Editing a nanobody against a DUF6129 domain-containing protein

The surface this nanobody covers has two characters. On one side, a short helical run of aspartates concentrates negative charge. Beside it, strands and a neighbouring loop offer a mixture of nonpolar and polar side chains. That surface belongs to a DUF6129 domain-containing protein from Betaproteobacteria, and our sequence may be just one domain of it.

Here is the target: MISNDILGAVAAMVSEQGAGEAVVSTMRVRWPNLRFTYCSDDDMPPRLGPALTGPGFNLYLIANGDHCLALTKDPDVAIGVVVAEVVED

And here is the starting nanobody: QVQLAETGGGLVQPGGARTLSCAASESASNVNRLGWYRQAPGKPRELVAEISAKGKAKYGDSLKGRFTISRDNAANTVNLQMNNLAPEDTALYYCNARYLGWDGWISYWGQGTQVTVSS

The two are predicted to dock like this:
């Protein structure tokens, strides 16, 4: 379960520190029972949109999936967050 | 399990063109990144092109704009158009599918299709 308070704190950390592996490592320490992954937003499937949009990044909720991350909009089943960096070419 | 089937290899003359195709066994909506790599004898495998789920392409530095990657999500395929082929393009070309997994990226590889450029 990932509350709006957790999602907001994650967004604040990304806004302050920038999207990348470094901020995700800090998140893993702060919430050791949740999962965090960093990637480019270009790699996220277009079918399901982000749970939160920020300046230069999007956050996606993930749940248990078989072989790949299962995107969800339901915070009650969410076990982690993808920090997806939005990069203009 | 993702299965990748490459087609389109063969013998081609210098200056010629060829399209490689790769069919993935899973829906394209499940694949975060698709790409082509190549390996010539005695050389390391190198990136030729990759394309993201949202359609952004990236190319290897040595290709000089001669190759174009495209992705057909409805057909669950990725294609590599190769133009102005030269002997140095002779290699085994591999399809690659990458998924974002729990502990990082997961890669699947095809068996490869040979492209031979000879005069």
């Amino acid at each position: 379960m990932i509350s709006n308070d957790i999602l907001g704190a994650v967004a604040a950390m990304v806004s302050e520190q920038g999207a990348g592996e470094a901020v995700v490592s800090t998140m893993r320490v702060r919430w050791p029972n949740l999962r965090f992954t960093y990637c480019s937003d270009d790699d996220m499937p277009p079918r399901l949109g982000p749970a939160l949009t920020g300046p230069g990044f999007n956050l996606y909720l993930i749940a248990n999936g078989d072989h790949c991350l299962a995107l969800t909009k339901d915070p009650d089943v969410a076990i982690g967050v993808v920090v997806a960096e939005v990069v203009e070419d | 399990q993702v299965q990748l089937a490459e087609t389109g290899g063969g013998l081609v003359q210098p200056g010629g063109a060829r399209t490689l195709s790769c069919a993935a066994s899973e829906s394209a909506s499940n694949v975060n990144r698709l790409g082509w790599y190549r390996q010539a004898p005695g050389k390391p495998r190198e990136l030729v092109a990759e394309i993201s789920a949202k359609g952004k392409a990236k190319y290897g530095d040595s290709l000089k704009g001669r190759f174009t990657i495209s992705r057909d999500n409805a057909a669950n395929t990725v294609n590599l158009q190769m133009n102005n082929l030269a002997p140095e393009d002779t290699a085994l070309y591999y399809c690659n599918a990458r998924y974002l997994g729990w502990d990082g990226w997961i890669s699947y590889w095809g068996q490869g299709t040979q492209v031979t450029v000879s005069s």

Every structure and outcome we discuss comes from computer prediction, not from a bench measurement. Residues are numbered sequentially along each chain, without an antibody numbering scheme.

At the start, the binder's CDR1 and CDR2 loops face the target's Asp41, Asp42 and Asp43, while CDR3 reaches across the target's Arg35, Thr37, Cys39, Cys68, Leu69 and Ile79. Edits are always in the binder, and each trial is compared with the parent sequence, meaning the best design so far.

Trial 1. We begin in CDR3 with Leu100→Ile, and predicted binding is about the same. Leucine rests against the target's Thr37, Cys39 and Leu69, and its backbone hydrogen-bonds to that of Leu69. Isoleucine keeps Thr37 and Cys39 but lets go of Leu69. A nonpolar side chain of the same size seems to serve about as well, even with different branching. The parent sequence keeps leucine.

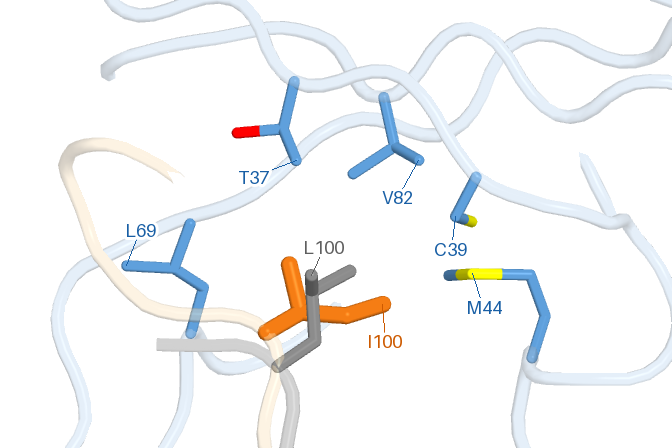
Leu100→Ile beside the target's Thr37, Cys39 and Leu69, with the old side chain in gray, the new one in orange and target residues in blue. Only one of the repeated predictions is pictured each time, with dashes for its possible hydrogen bonds; the text follows the consensus of the predictions, so the two can differ.

Trial 2. With Asn30→Asp in CDR1, predicted binding is stronger. The asparagine only grazes the target's Cys68. The aspartate lies against Pro45 and Arg47 and forms a salt bridge with that arginine, while the binder's Leu100 picks up a contact with the target's Val82. Asparagine and aspartate are nearly the same shape, so the new charge pair is the likely reason. Asp30 is carried forward.

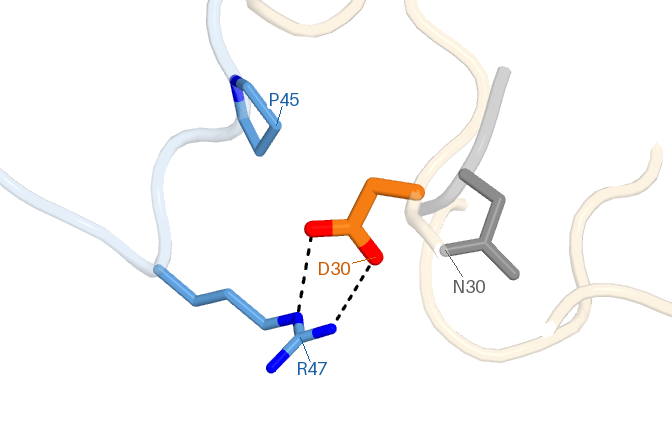
Asn30→Asp with the target's Pro45 and Arg47.

Trial 3. Ser29→Thr in CDR1 comes together with Tyr108→Ile in CDR3, and predicted binding is far weaker. In the parent sequence, Ser29 brushes the target's Cys68 and Leu69, and Tyr108 brushes His67. After the edits, the complex cannot be modelled with confidence. Such light contacts do not explain so large a loss, and we cannot divide it between the edits. Both are dropped.

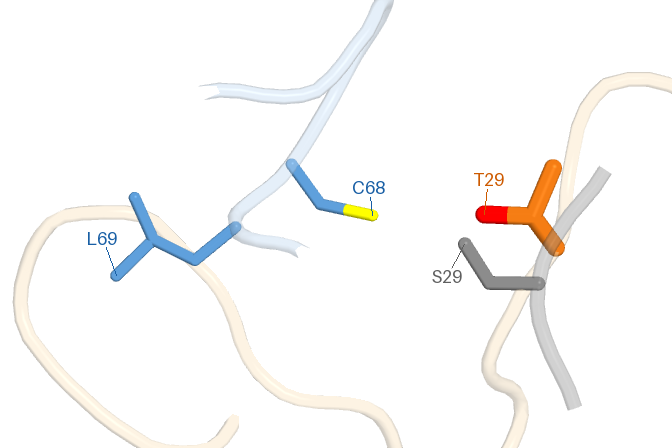
Ser29→Thr with the target's Cys68 and Leu69.

Trial 4. Next is Leu100→Tyr, which makes predicted binding much weaker. The leucine sits among the target's Thr37, Cys39, Leu69 and Val82; with tyrosine, no reliable binding arrangement emerges. Since isoleucine is tolerated, a reasonable inference is that this spot suits a medium aliphatic side chain better than a long ring with a polar tip. Leucine stays.

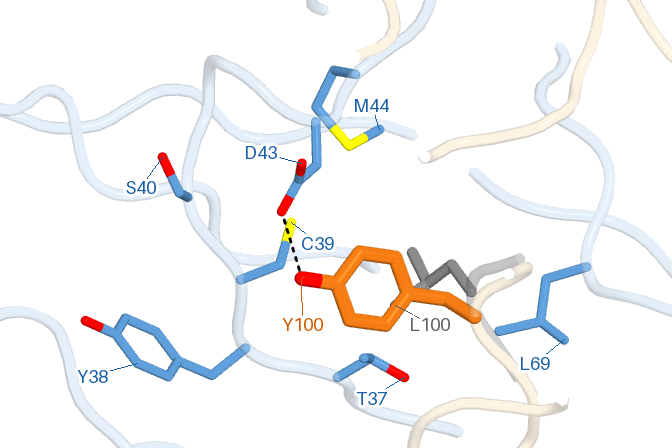
Leu100→Tyr near the target's Thr37, Cys39, Asp43 and Leu69.

Trial 5. We pair Arg33→Val in CDR1 with Lys54→Asn in CDR2. Predicted binding is far weaker. Arg33 forms a salt bridge with the target's Asp43, and Lys54 forms one with Asp41, along with hydrogen bonds to the backbone of Asp41 and Asp42. The variant has no dependable placement on the target. Stripping positive charge from loops that face an acidic helix is a plausible cause, though neither edit is tested alone. We keep neither.

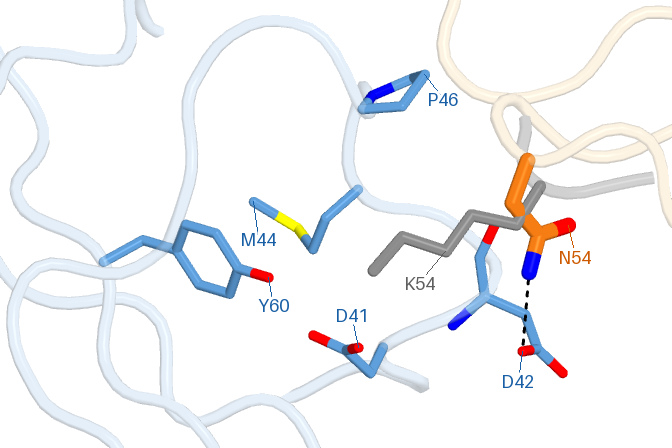
Lys54→Asn near the target's Asp41, Asp42 and Tyr60.

Trial 6. Asp103→Tyr and Tyr108→His, both in CDR3, give weaker predicted binding. Asp103 has only a glancing contact with the target's Arg35, and the tyrosine replacing it makes a hydrogen bond there. His108, meanwhile, has no consistent contact with the target. A new hydrogen bond evidently does not guarantee a better design. The cost could lie in the lost negative charge near Arg35, in the change at 108, or in both. The parent sequence stands.

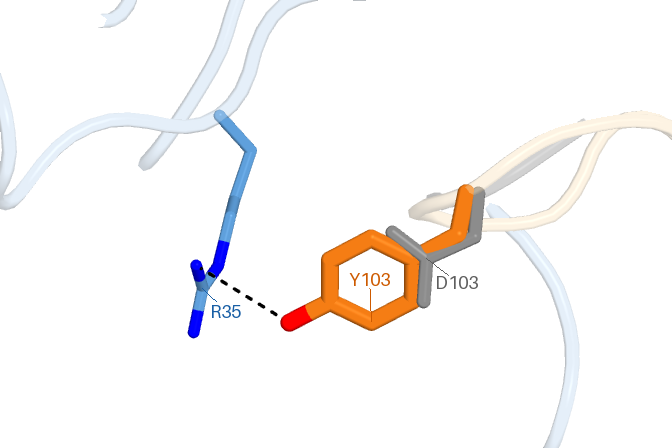
Asp103→Tyr with the target's Arg35.

Trial 7. Now Tyr108→Leu is made alone, and predicted binding is weaker. Leucine gives up the tyrosine's faint contact with the target's His67. Packing also disappears elsewhere: binder Asp30 against target Arg47, Leu100 against Val82, and Trp102 against Ile62. This suggests that Tyr108 helps hold the binding loops in position, which would fit the losses in both earlier trials that replace it. Tyrosine is retained.

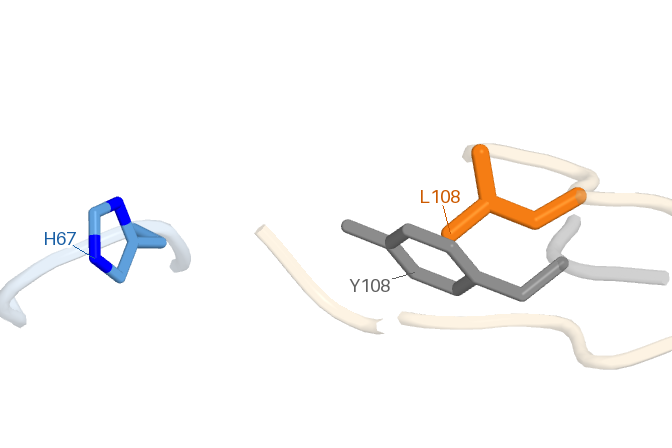
Tyr108→Leu with the target's His67.

Trial 8. For Arg33→Lys in CDR1 plus Gly101→Ile in CDR3, predicted binding is stronger. Lysine preserves the salt bridge with the target's Asp43 and also packs against that residue. Isoleucine, like the glycine before it, only skims Thr37 and Leu69, now with His67 as well. Next door, the binder's Trp102 gains contact with the target's Phe36 and Thr37, although Asp30 loses Pro45. Lysine may fit the helix more closely, or replacing a flexible glycine may steady CDR3; the trial cannot separate these. Both edits enter the parent sequence.

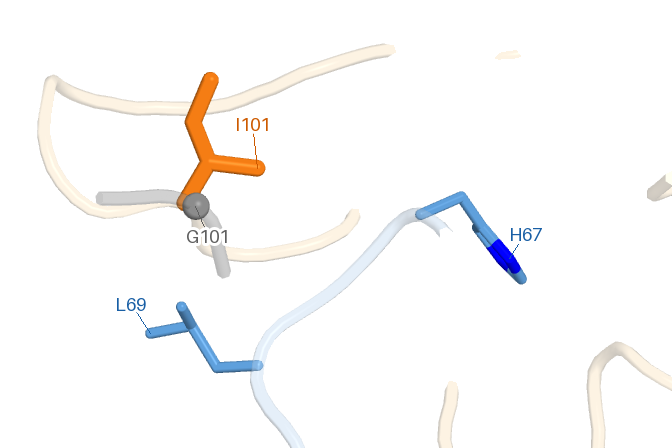
Gly101→Ile with the target's His67 and Leu69.

Trial 9. Trp102→Asp in CDR3 leaves predicted binding weaker. The tryptophan spreads over the target's Arg35, Phe36, Thr37, Ile62, Leu69, Ile79 and Gly80. Aspartate stays against Arg35, forms a salt bridge with it and hydrogen-bonds through the backbone to Thr37, but abandons the rest of the patch. Those polar gains apparently cannot pay for uncovering so much nonpolar surface. Tryptophan stays.

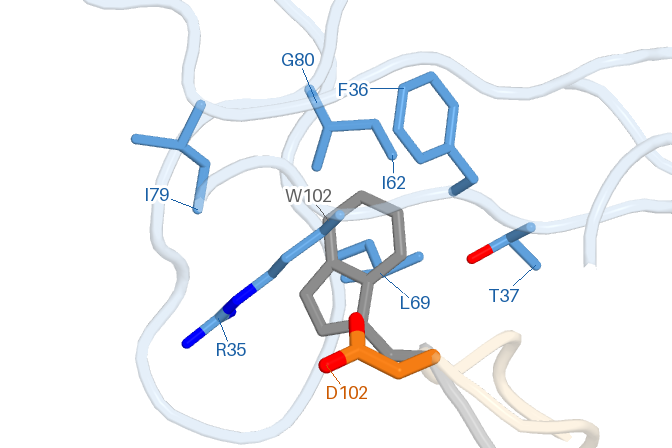
Trp102→Asp among the target's Arg35, Thr37, Ile62, Leu69 and Ile79.

Trial 10. With Ile101→Pro, predicted binding is much weaker. The isoleucine touches the target's Thr37, His67 and Leu69 only lightly, yet the proline variant yields no trustworthy complex. The explanation probably lies in the backbone. Proline restricts its angles and lacks an amide hydrogen, which could distort the loop between the binder's Leu100 and Trp102. The edit is discarded.

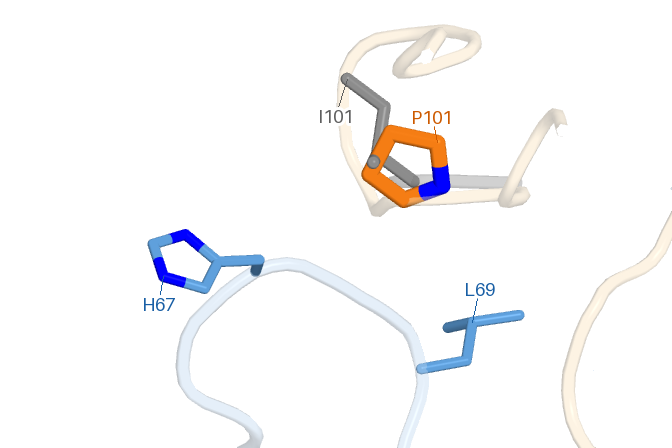
Ile101→Pro with the target's His67 and Leu69.

Trial 11. One position earlier we try Leu100→Pro, and predicted binding is far weaker. Leucine's packing on the target's Thr37, Cys39, Leu69 and Val82 gives way to a model too uncertain to read. Proline is nonpolar, but it has less reach than leucine or isoleucine and constrains the chain, so it may upset both packing and loop shape. We keep Leu100.

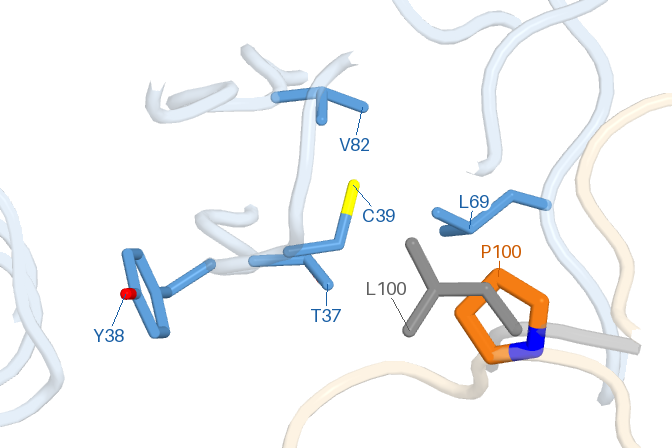
Leu100→Pro near the target's Thr37, Cys39, Leu69 and Val82.

Trial 12. In CDR2, Ser52→Ala makes predicted binding stronger. Serine lies against the target's Asp42 and hydrogen-bonds to its backbone; alanine keeps only the packing. The binder's Lys54 also changes partners, losing its hydrogen bond to the backbone of Asp41 and gaining contact with Met44. Lost hydrogen bonds do not explain an improvement, but perhaps the smaller side chain lets the loop settle better against the helix. Ala52 is carried forward.

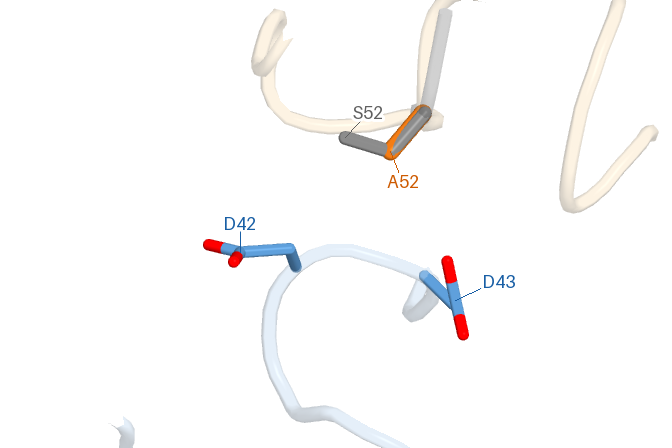
Ser52→Ala with the target's Asp42 and Asp43.

Trial 13. Asp103→Arg and Trp105→Phe change CDR3 together, and predicted binding is weaker. Asp103 has no steady partner in this parent sequence, whereas arginine comes up against the target's Arg28, placing like charges close together. Phe105 keeps the tryptophan's contact with Asp43 and adds Cys39. Elsewhere, binder Ala53 gains packing on target Asp43 as Asn32 loses it, and the backbone of Ile101 hydrogen-bonds to Thr37. Repulsion may contribute, but so may the smaller ring. Neither edit is kept.

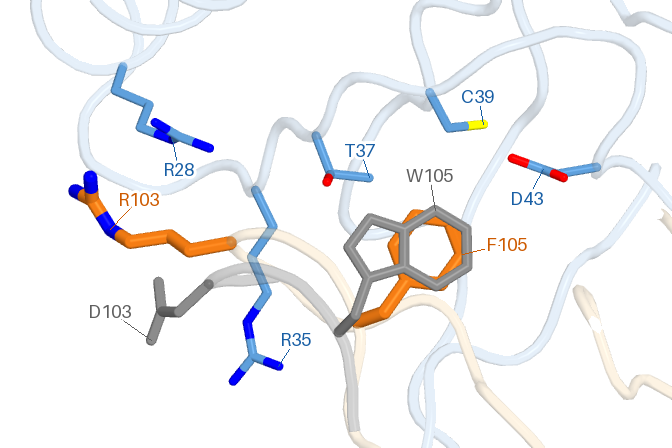
Trp105→Phe and Asp103→Arg with the target's Arg28, Arg35, Cys39 and Asp43.

Trial 14. After Tyr99→Leu in CDR3, predicted binding is essentially unchanged. Both side chains rest on the target's Cys68. That contact seems to need some nonpolar bulk, with no particular demand for a ring or a hydroxyl. With nothing gained, the parent sequence keeps tyrosine.

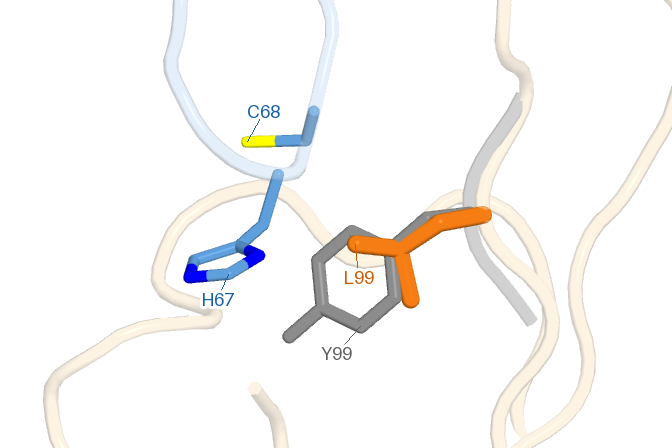
Tyr99→Leu with the target's His67 and Cys68.

Trial 15. Lys56→Arg in CDR2 is combined with Leu100→Tyr, and predicted binding is far weaker. Lys56 forms salt bridges with the target's Asp42 and Asp89; arginine retains only Asp42. Tyr100 keeps Cys39 and Leu69, loses Thr37 and Val82, and hydrogen-bonds to Asp43 and the backbone of Leu69. New contacts from the binder's Gln1 to His67 and Ala53 to Asp43 do not compensate. Tyrosine alone is very costly in trial 4, so it may account for much of this, and the arginine's share is unknown. Both are dropped.

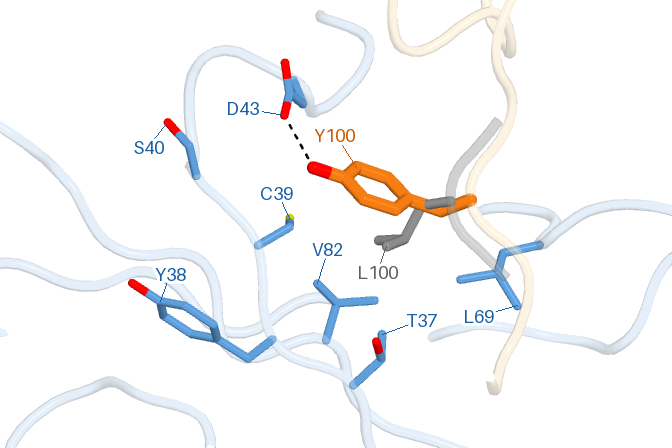
Leu100→Tyr among the target's Thr37, Cys39, Asp43, Leu69 and Val82.

Trial 16. Asp30→Ile with Ala52→Val gives much weaker predicted binding. Ile30 lies on the target's Pro45 but cannot make the salt bridge with Arg47. Val52 still touches Asp42, and the binder's Lys54 regains its hydrogen bond to the backbone of Asp41. However, binder Asn32 and Lys33 stop packing on Asp43, and Ala53 loses its backbone hydrogen bond with Asp42. The missing charge pair and crowding by valine are both plausible causes, and we cannot apportion them. The parent sequence is unchanged.

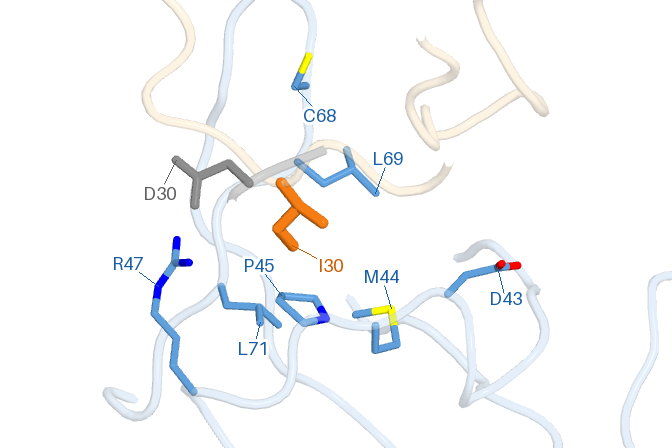
Asp30→Ile near the target's Pro45 and Arg47.

Trial 17. We return to Trp102→Asp, now in a parent sequence carrying Ala52, and predicted binding is far weaker. Again aspartate trades the broad footprint for a salt bridge with the target's Arg35 and a hydrogen bond to Thr37. The binder's Leu100 and Ile101 add hydrogen bonds from their backbones to Leu69 and Thr37, respectively. The loss is larger than in trial 9, for reasons the contacts leave unclear, but both results point to the value of the large ring. Trp102 remains.

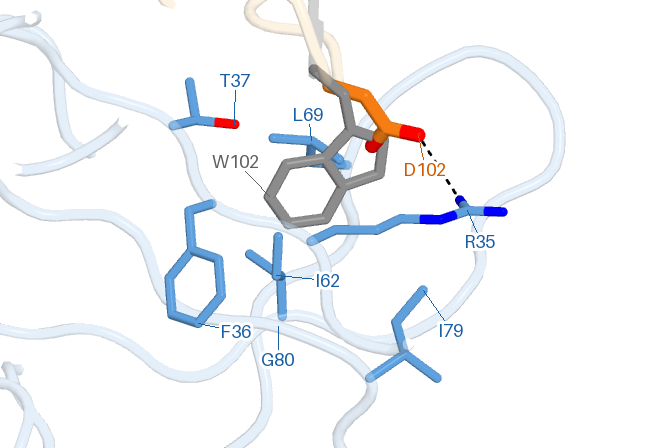
Trp102→Asp with the target's Arg35, Phe36, Thr37, Ile62 and Ile79.

Trial 18. Trp105→Phe on its own makes predicted binding weaker. Either ring lies against the target's Asp43, so the contacts offer little explanation. The larger indole may cover that residue better or help support CDR3. We do learn that this edit is unfavorable without Arg103, so the loss in trial 13 cannot simply be assigned to charge repulsion. Tryptophan is kept.

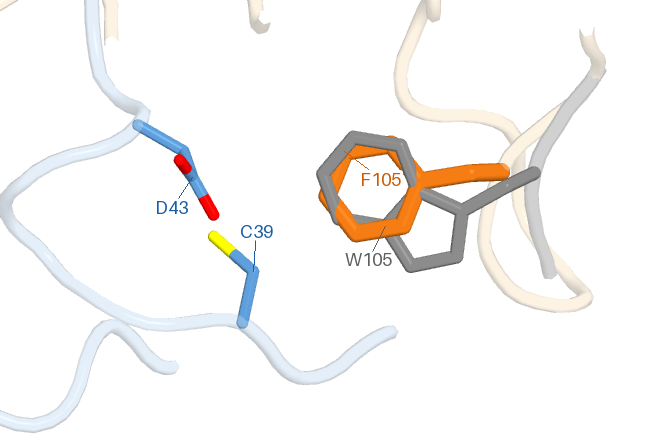
Trp105→Phe with the target's Cys39 and Asp43.

The best design overall is the one from trial 12, carrying Asn30→Asp, Arg33→Lys, Ser52→Ala and Gly101→Ile. Its predicted binding is far stronger than that of the starting nanobody, although the modelled interface is only moderately confident.

Its sequence is: QVQLAETGGGLVQPGGARTLSCAASESASDVNKLGWYRQAPGKPRELVAEIAAKGKAKYGDSLKGRFTISRDNAANTVNLQMNNLAPEDTALYYCNARYLIWDGWISYWGQGTQVTVSS

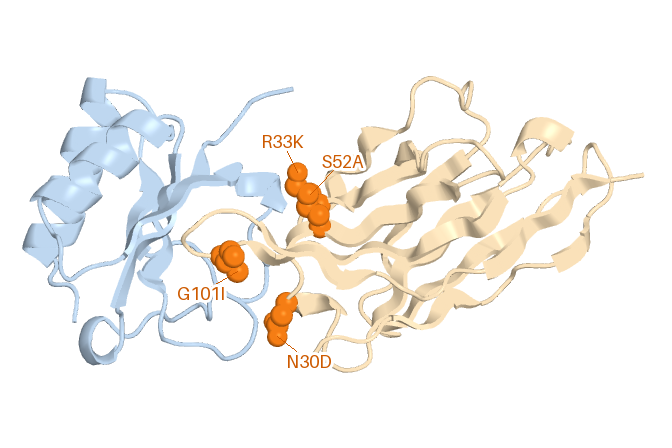
The whole final complex, with the target in pale blue, the binder in pale orange and side chains that differ from the start as orange spheres.

So what does this target want from a binder? Around its acidic helix, the predictions favor positive side chains and a close fit. In the final model, binder Lys54 pairs with target Asp41 and hydrogen-bonds to Tyr60, Lys56 pairs with Asp42 and Asp89, and Asn32, Lys33 and Trp105 lie against Asp43. A small alanine suits binder position 52, beside Asp42. At position 30 the preferred charge is negative, with aspartate meeting the target's Arg47.

On the neighbouring strands and loop, the predictions favor nonpolar coverage from CDR3: tryptophan at 102, leucine or isoleucine at 100, and tyrosine or leucine at 99. They also favor keeping Tyr108, despite its faint contact, and Ile101, whose benefit is seen only together with Lys33. They argue against proline at 100 or 101, tyrosine at 100, phenylalanine at 105, removing the positive charges at 33 and 54 together, and trading the broad packing of Trp102 for a salt bridge.